The target is the PTS lactose/cellobiose transporter subunit IIA.

Target sequence: MEELEDSVVIQTALKIILAAGDARTKANEALDALADRNYSSAHELIGLARQHILKAHEAQTGIIQAEAAGEHFEPCLMFNHAQDTLMTIMSEVNFAERLIGLFEAFFNDGKIHEVK

Starting minibinder sequence: SDVEVEVEEEEQEGPIRVKARAVIAESGEVEIVADVVDEETGEEATVELEFELEINPDFFLYFAARMKHYLRIAIKVNINDVKDEGSIDPFKNR

Backbone model:
Amino acid sequence: MEELEDSVVIQTALKIILAAGDARTKANEALDALADRNYSSAHELIGLARQHILKAHEAQTGIIQAEAAGEHFEPCLMFNHAQDTLMTIMSEVNFAERLIGLFEAFFNDGKIHEVK
Amino acid sequence: SDVEVEVEEEEQEGPIRVKARAVIAESGEVEIVADVVDEETGEEATVELEFELEINPDFFLYFAARMKHYLRIAIKVNINDVKDEGSIDPFKNR
């Protein structure tokens, strides 16, 4: 029982790490879409990045809920690191999205003001 | 006292020069300023953005390096010509 549940925590950590990489790939692709002034595609790619993040977050929540329901998991440094990685990628995607918006306003109008 | 990192990137393609600067605070406050100059016509434009992010302080310097990477990509992509015949002109109205 505990050995199987610990394996699930390790597998979840790996899933989170892979999803973070997928999200980062989509954020880079979104910035590349600016070369064609394809802002709709850039925002769509950010949305795909957020879908990868959502999957990772759901997997993380599943472990937290199982522990709250009484399942016992051994401490797992890989899972803790995966959680930190997920938080970092969420902020990276948010930053990339803001850059896309900045350059969208910049190249459409040549104007200087923005609204948060 | 809040720790801040400043990252700055500049690129030029023909007469168009873009310079962008981002100041990122450990608290999560971000300020970005981008300046564009067309040295042929003398036109100038500035774009500013302020926002907040949730930053894990244990990874602050790594995050700042990632933002520098994104800033560099965004500038190079927006100023470099695409392979089509249409050139990017930041002062053209749409």

All structures and outcomes here are computed predictions, and none is an experimental measurement.

The first mutant is Val47Ile, on binder strand 4, where the valine rests against target Leu102 and Phe106. It ranks lower than the starting design, which remains the incumbent. No reliable pose emerges; the site may have little room for an extra methyl group.

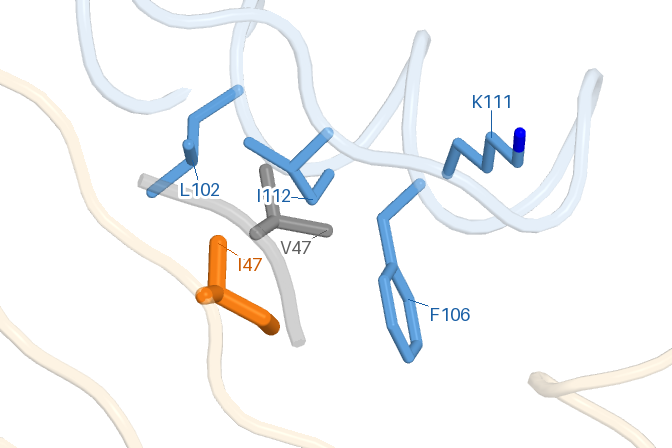
Val47Ile near target Leu102 and Phe106, with the old side chain gray, the new one orange and target residues blue. The close-ups each come from a single predicted structure, whose polar contacts are dashed; a bond that most other predictions lack is treated as absent in the text.

Phe59Gln replaces a ring on the binder helix that touches target Asp84. The mutant underperforms in silico. Its placement is uncertain, so contacts offer no explanation.

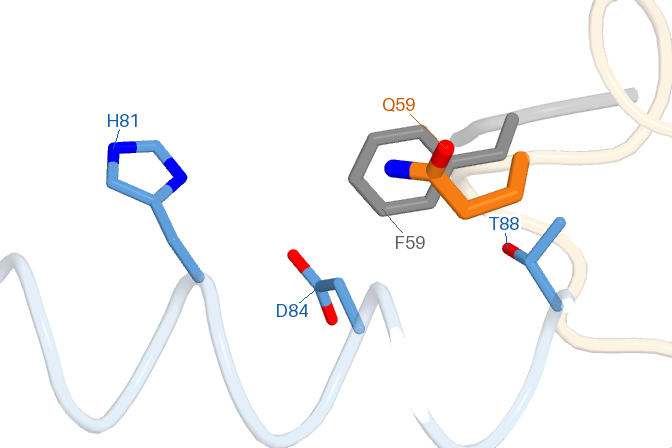
Phe59Gln with target His81, Asp84 and Thr88.

Arg66Leu changes a helix residue that forms a salt bridge with target Glu92 but lies near the like charge of target Arg24. By the score it is far inferior. The model cannot place it confidently, suggesting that the bridge outweighs any repulsion.

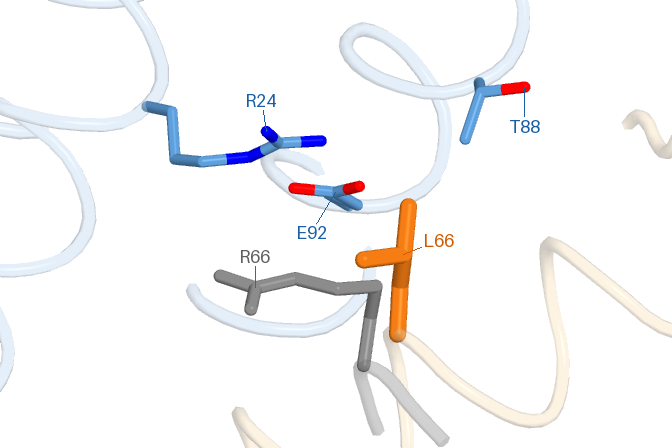
Arg66Leu with target Arg24 and Glu92.

Phe91Leu alters a binder loop residue with no consistent target contact. It is predicted to boost binding and becomes the incumbent. Leucine finds no steady partner either, so the gain may be indirect: the pose shifts, trading some contacts for new ones from binder Leu49, Phe51 and Ile73 to target Phe103, Leu102 and Leu34, respectively.

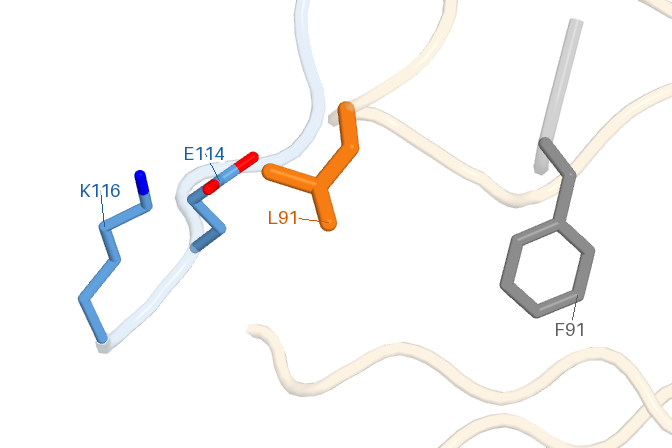
Phe91Leu near target Glu114 and Lys116, with the old binder overlaid on the new pose.

Tyr70Trp enlarges a helix residue lying against target Leu31 and Phe95. This mutant ranks far lower and has no dependable pose. The indole is probably too bulky for the site.

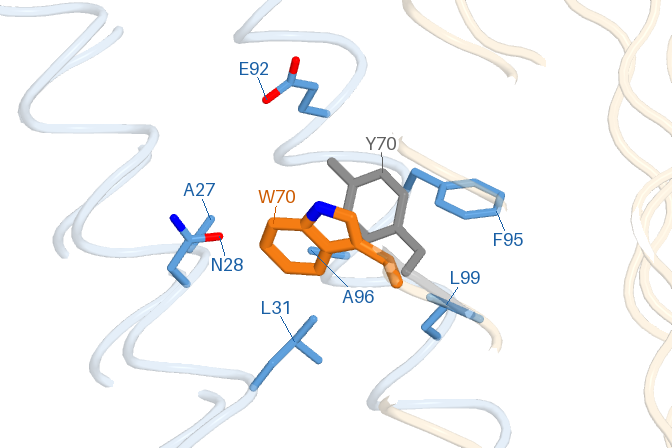
Tyr70Trp with target Leu31, Glu92 and Phe95.

Lys76Glu reverses the charge of a helix residue touching target Ala35. Predicted binding diminishes. Glutamate loses that contact, and the pose shifts; the nearby target Asp32 and Asp36 may disfavor another acid.

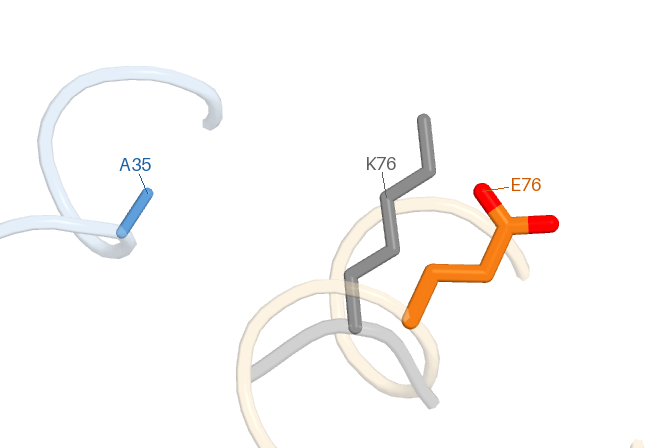
Lys76Glu with target Ala35.

Asp58Lys reverses a charge early in the helix, where the aspartate has no regular target partner. The mutant outperforms the incumbent in silico and replaces it. In a shifted pose, the lysine forms a salt bridge with target Asp84, so complementary charge is the likely benefit.

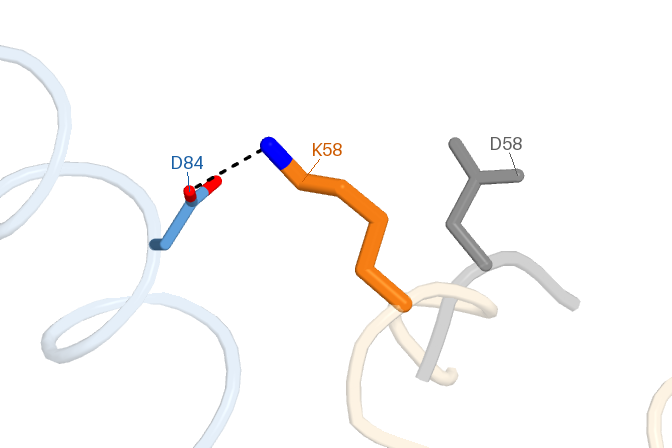
Asp58Lys with target Asp84.

Asp81Ala shortens a helix residue that leans on target Arg37. It is far inferior by the score. Alanine meets target Phe107 instead, while binder Val30 and Leu71 leave target Phe95. That rearrangement may matter more than the missing charge itself.

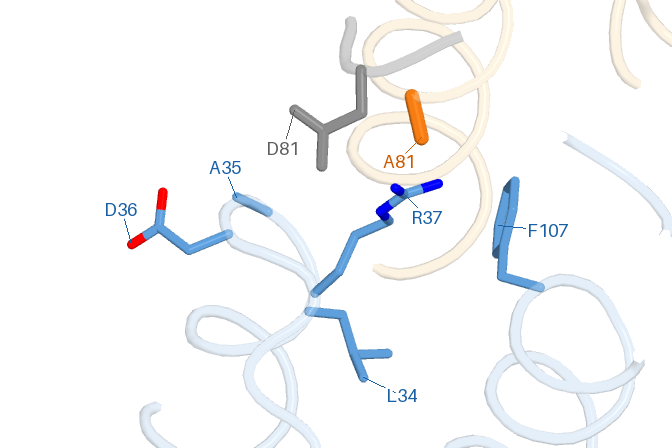
Asp81Ala with target Arg37 and Phe107.

Leu91Met revisits the binder loop, where the leucine has no lasting target contact. The ranking is about unchanged, and leucine stays. Methionine also lacks a steady partner, which may explain the indifference.

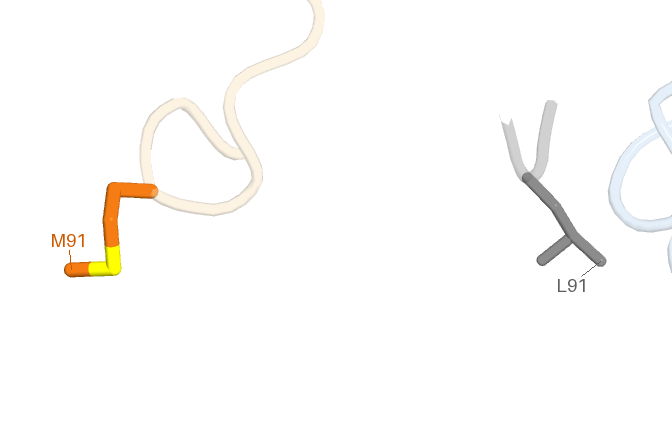
Leu91Met, with the old binder overlaid on the new pose and no target residue close enough to draw.

Leu53Ser/Tyr70Val changes a loop leucine touching target Asn94 and Phe95, and the tyrosine that now contacts target Leu31, Phe95 and Ala96 and hydrogen bonds to Glu92. The pair is predicted to diminish binding greatly. No trustworthy pose results. Both mutations plausibly strip cover from target Phe95, but their effects cannot be separated.

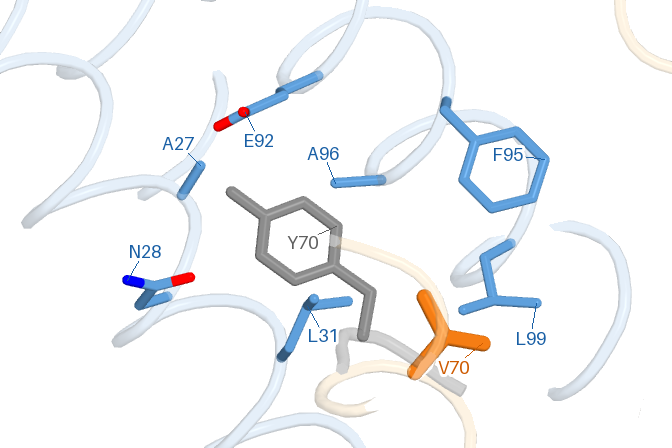
Tyr70Val with target Leu31, Glu92, Phe95 and Ala96.

Ala45Phe/Pro90Phe puts rings on strand 4 and a loop, where the old residues touch target Phe106 and Phe107, respectively. It underperforms badly in silico, with no clear placement. Crowding or the loss of proline's rigidity could be responsible.

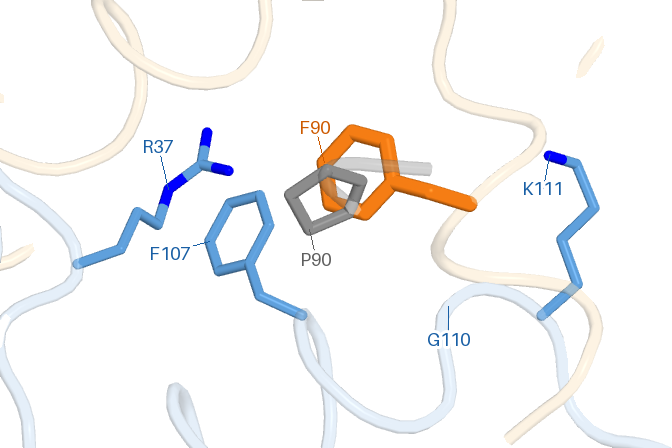
Pro90Phe near target Arg37 and Phe107, with the mutant overlaid on the earlier pose.

Phe63Leu/Asp81Ala trims a helix ring touching target Ser91, Glu92 and Phe95, along with the aspartate beside target Arg37. This mutant is superior by the score, and both mutations carry forward. Binder Leu63 retains target Phe95, Ala81 touches target Arg37 and Phe107, and a shift brings binder Leu49 and Phe51 onto target Leu102. Since Asp81Ala alone ranks far lower on the same background, Phe63Leu makes the difference, perhaps by letting the helix settle differently.

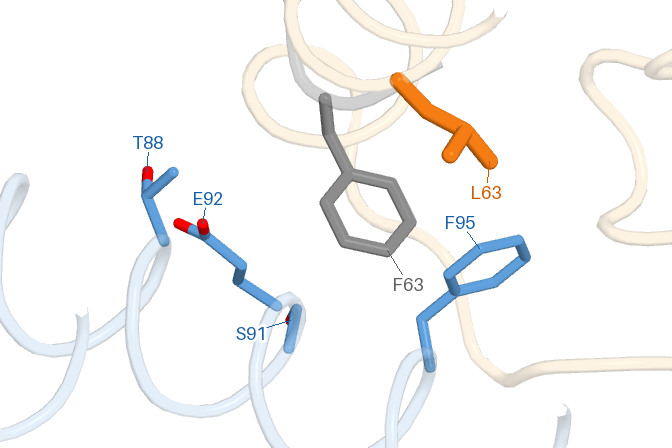
Phe63Leu with target Ser91, Glu92 and Phe95.

Arg94Ala shortens the binder's terminal residue, which lies against target Phe106 and hydrogen bonds to its backbone. It ranks about level and is not kept. Alanine still touches that residue, and binder Pro90 gains target Phe107, so the hydrogen bond seems dispensable.

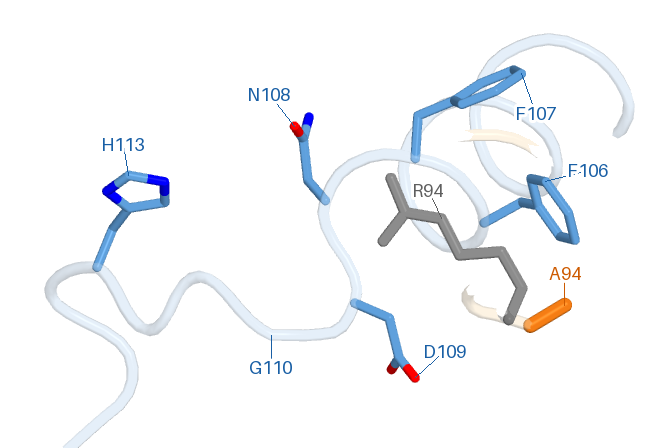
Arg94Ala with target Phe106 and Phe107.

Asn80Asp changes a helix amide that hydrogen bonds to the backbone of target Ala35. Predicted binding falls sharply, and the pose becomes uncertain. Aspartate cannot donate a hydrogen bond to a backbone carbonyl, and its charge may also sit poorly near target Asp36.

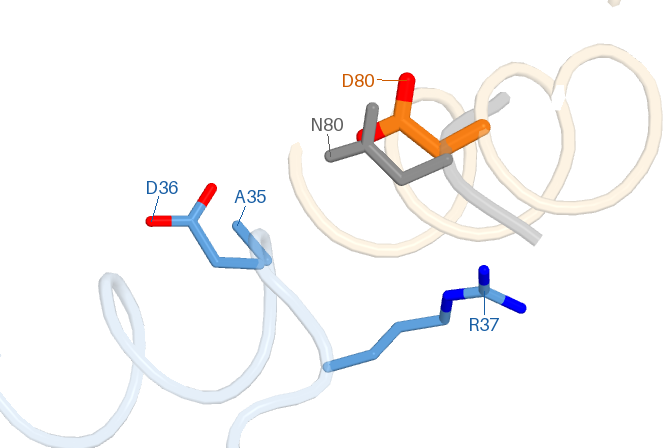
Asn80Asp with target Ala35, Asp36 and Arg37.

Ile32Phe enlarges a strand 3 residue that only grazes target Leu99. The mutant roughly ties the incumbent, which stays. The ring reaches target Phe95 and Leu99, and other contacts appear elsewhere, yet the added packing brings no evident advantage.

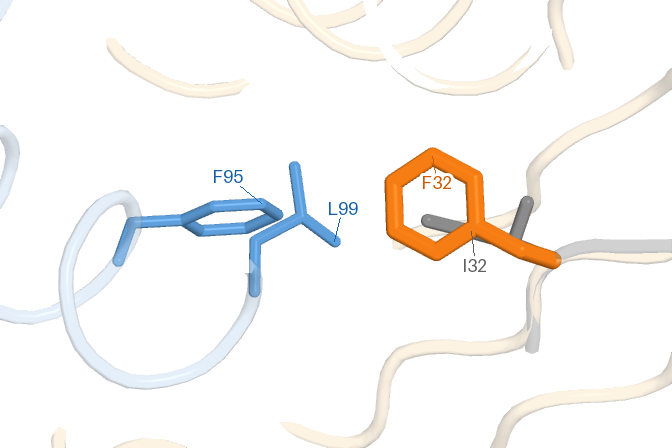
Ile32Phe with target Phe95 and Leu99.

Tyr70Gln/Asn80Asp replaces both the ring against target Leu31 and Phe95 and the amide bonded to target Ala35. It ranks far lower. The binder adopts a different pose, with the glutamine hydrogen bonding to target Arg98 and touching Leu102, and the aspartate lacking a steady partner. Asn80Asp alone incurs a large loss, so the glutamine's share is unknown.

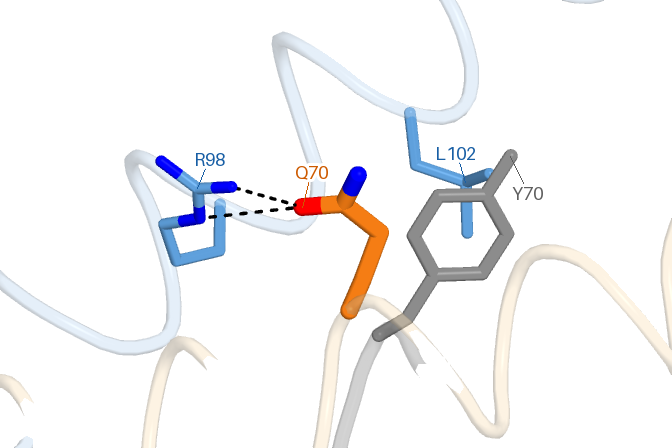
Tyr70Gln near target Arg98 and Leu102, with the old binder overlaid on the new pose.

Lys76Arg/Leu91Pro alters the helix lysine on target Ala35 and the loop leucine, which now touches target Phe107. Predicted binding is little changed, and neither mutation is kept. Arginine only brushes target Ala35, as proline does target Asp109. A new salt bridge from binder Glu85 to target Arg37 may offset the looser packing.

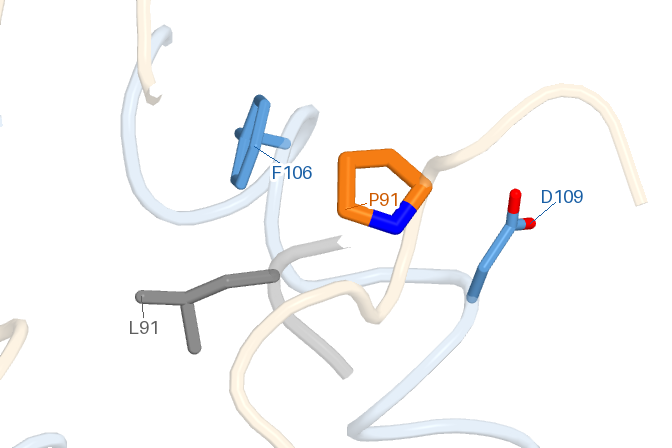
Leu91Pro near target Phe106 and Asp109, with the old binder overlaid on the new pose.

Phe59Gln/His69Tyr changes two helix residues: the phenylalanine now lies against target Ser91 and Glu92, while the histidine has no stable target contact. The mutant ranks higher and becomes the incumbent. Glutamine hydrogen bonds to the backbone of target Met87 and touches Met87 and Ser91; tyrosine hydrogen bonds to target Asn28 and covers Leu31. Either could contribute. Phe59Gln alone underperforms on the starting design, but that different background does not isolate the effect of His69Tyr.

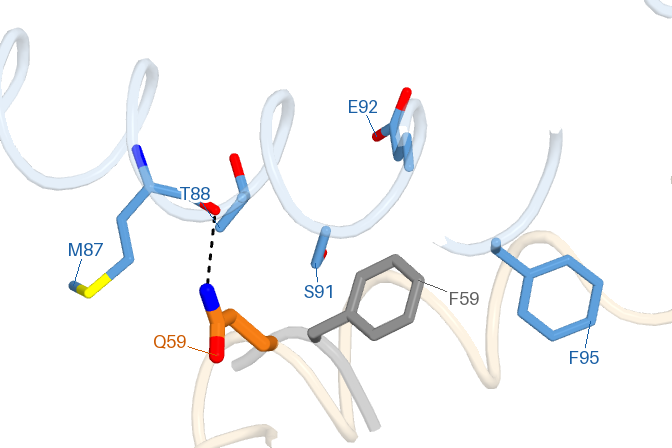
Phe59Gln with target Met87, Ser91 and Glu92.

The best design overall is Asp58Lys/Phe59Gln/Phe63Leu/His69Tyr/Asp81Ala/Phe91Leu, which ranks far above the start.

Its sequence: SDVEVEVEEEEQEGPIRVKARAVIAESGEVEIVADVVDEETGEEATVELEFELEINPKQFLYLAARMKYYLRIAIKVNINAVKDEGSIDPLKNR

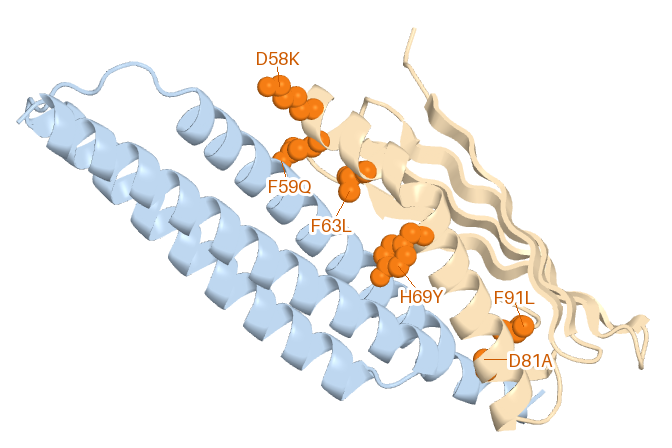
The whole final complex, with the target pale blue, the binder pale orange and side chains that differ from the start as orange spheres.

The predictions favor a binder that covers the target's hydrophobic helical surface with closely fitting side chains. Binder Val30, Phe51, Leu53, Leu63, Met67 and Tyr70 surround target Phe95. Binder Val47, Leu49, Ala74 and Val77 extend the cover across target Leu102, Phe103, Phe106 and Phe107, while binder Ile73 meets target Leu31 and Leu34. Tyrosine is the preferred residue among those tried at binder position 70, and alanine at 81 is favored only alongside leucine at 63.

Around this core, the predictions favor matched polar groups: lysine at binder position 58 for target Asp84, arginine at 66 for target Glu92, and asparagine at 80 for the backbone of target Ala35. Binder Gln59 and Tyr69, favored as a pair, add hydrogen bonds to target Met87 and Asn28, and the binder's own Asp84 pairs with target Arg37.

Binder positions 32, 91 and 94 tolerate some variation. The predictions argue against acids at 76 and 80, leucine at 66, tryptophan at 70 and isoleucine at 47, as well as shrinking 53 and 70 together or placing phenylalanine at both 45 and 90. Because the modelled pose shifts readily, each preference may depend on the rest of the sequence.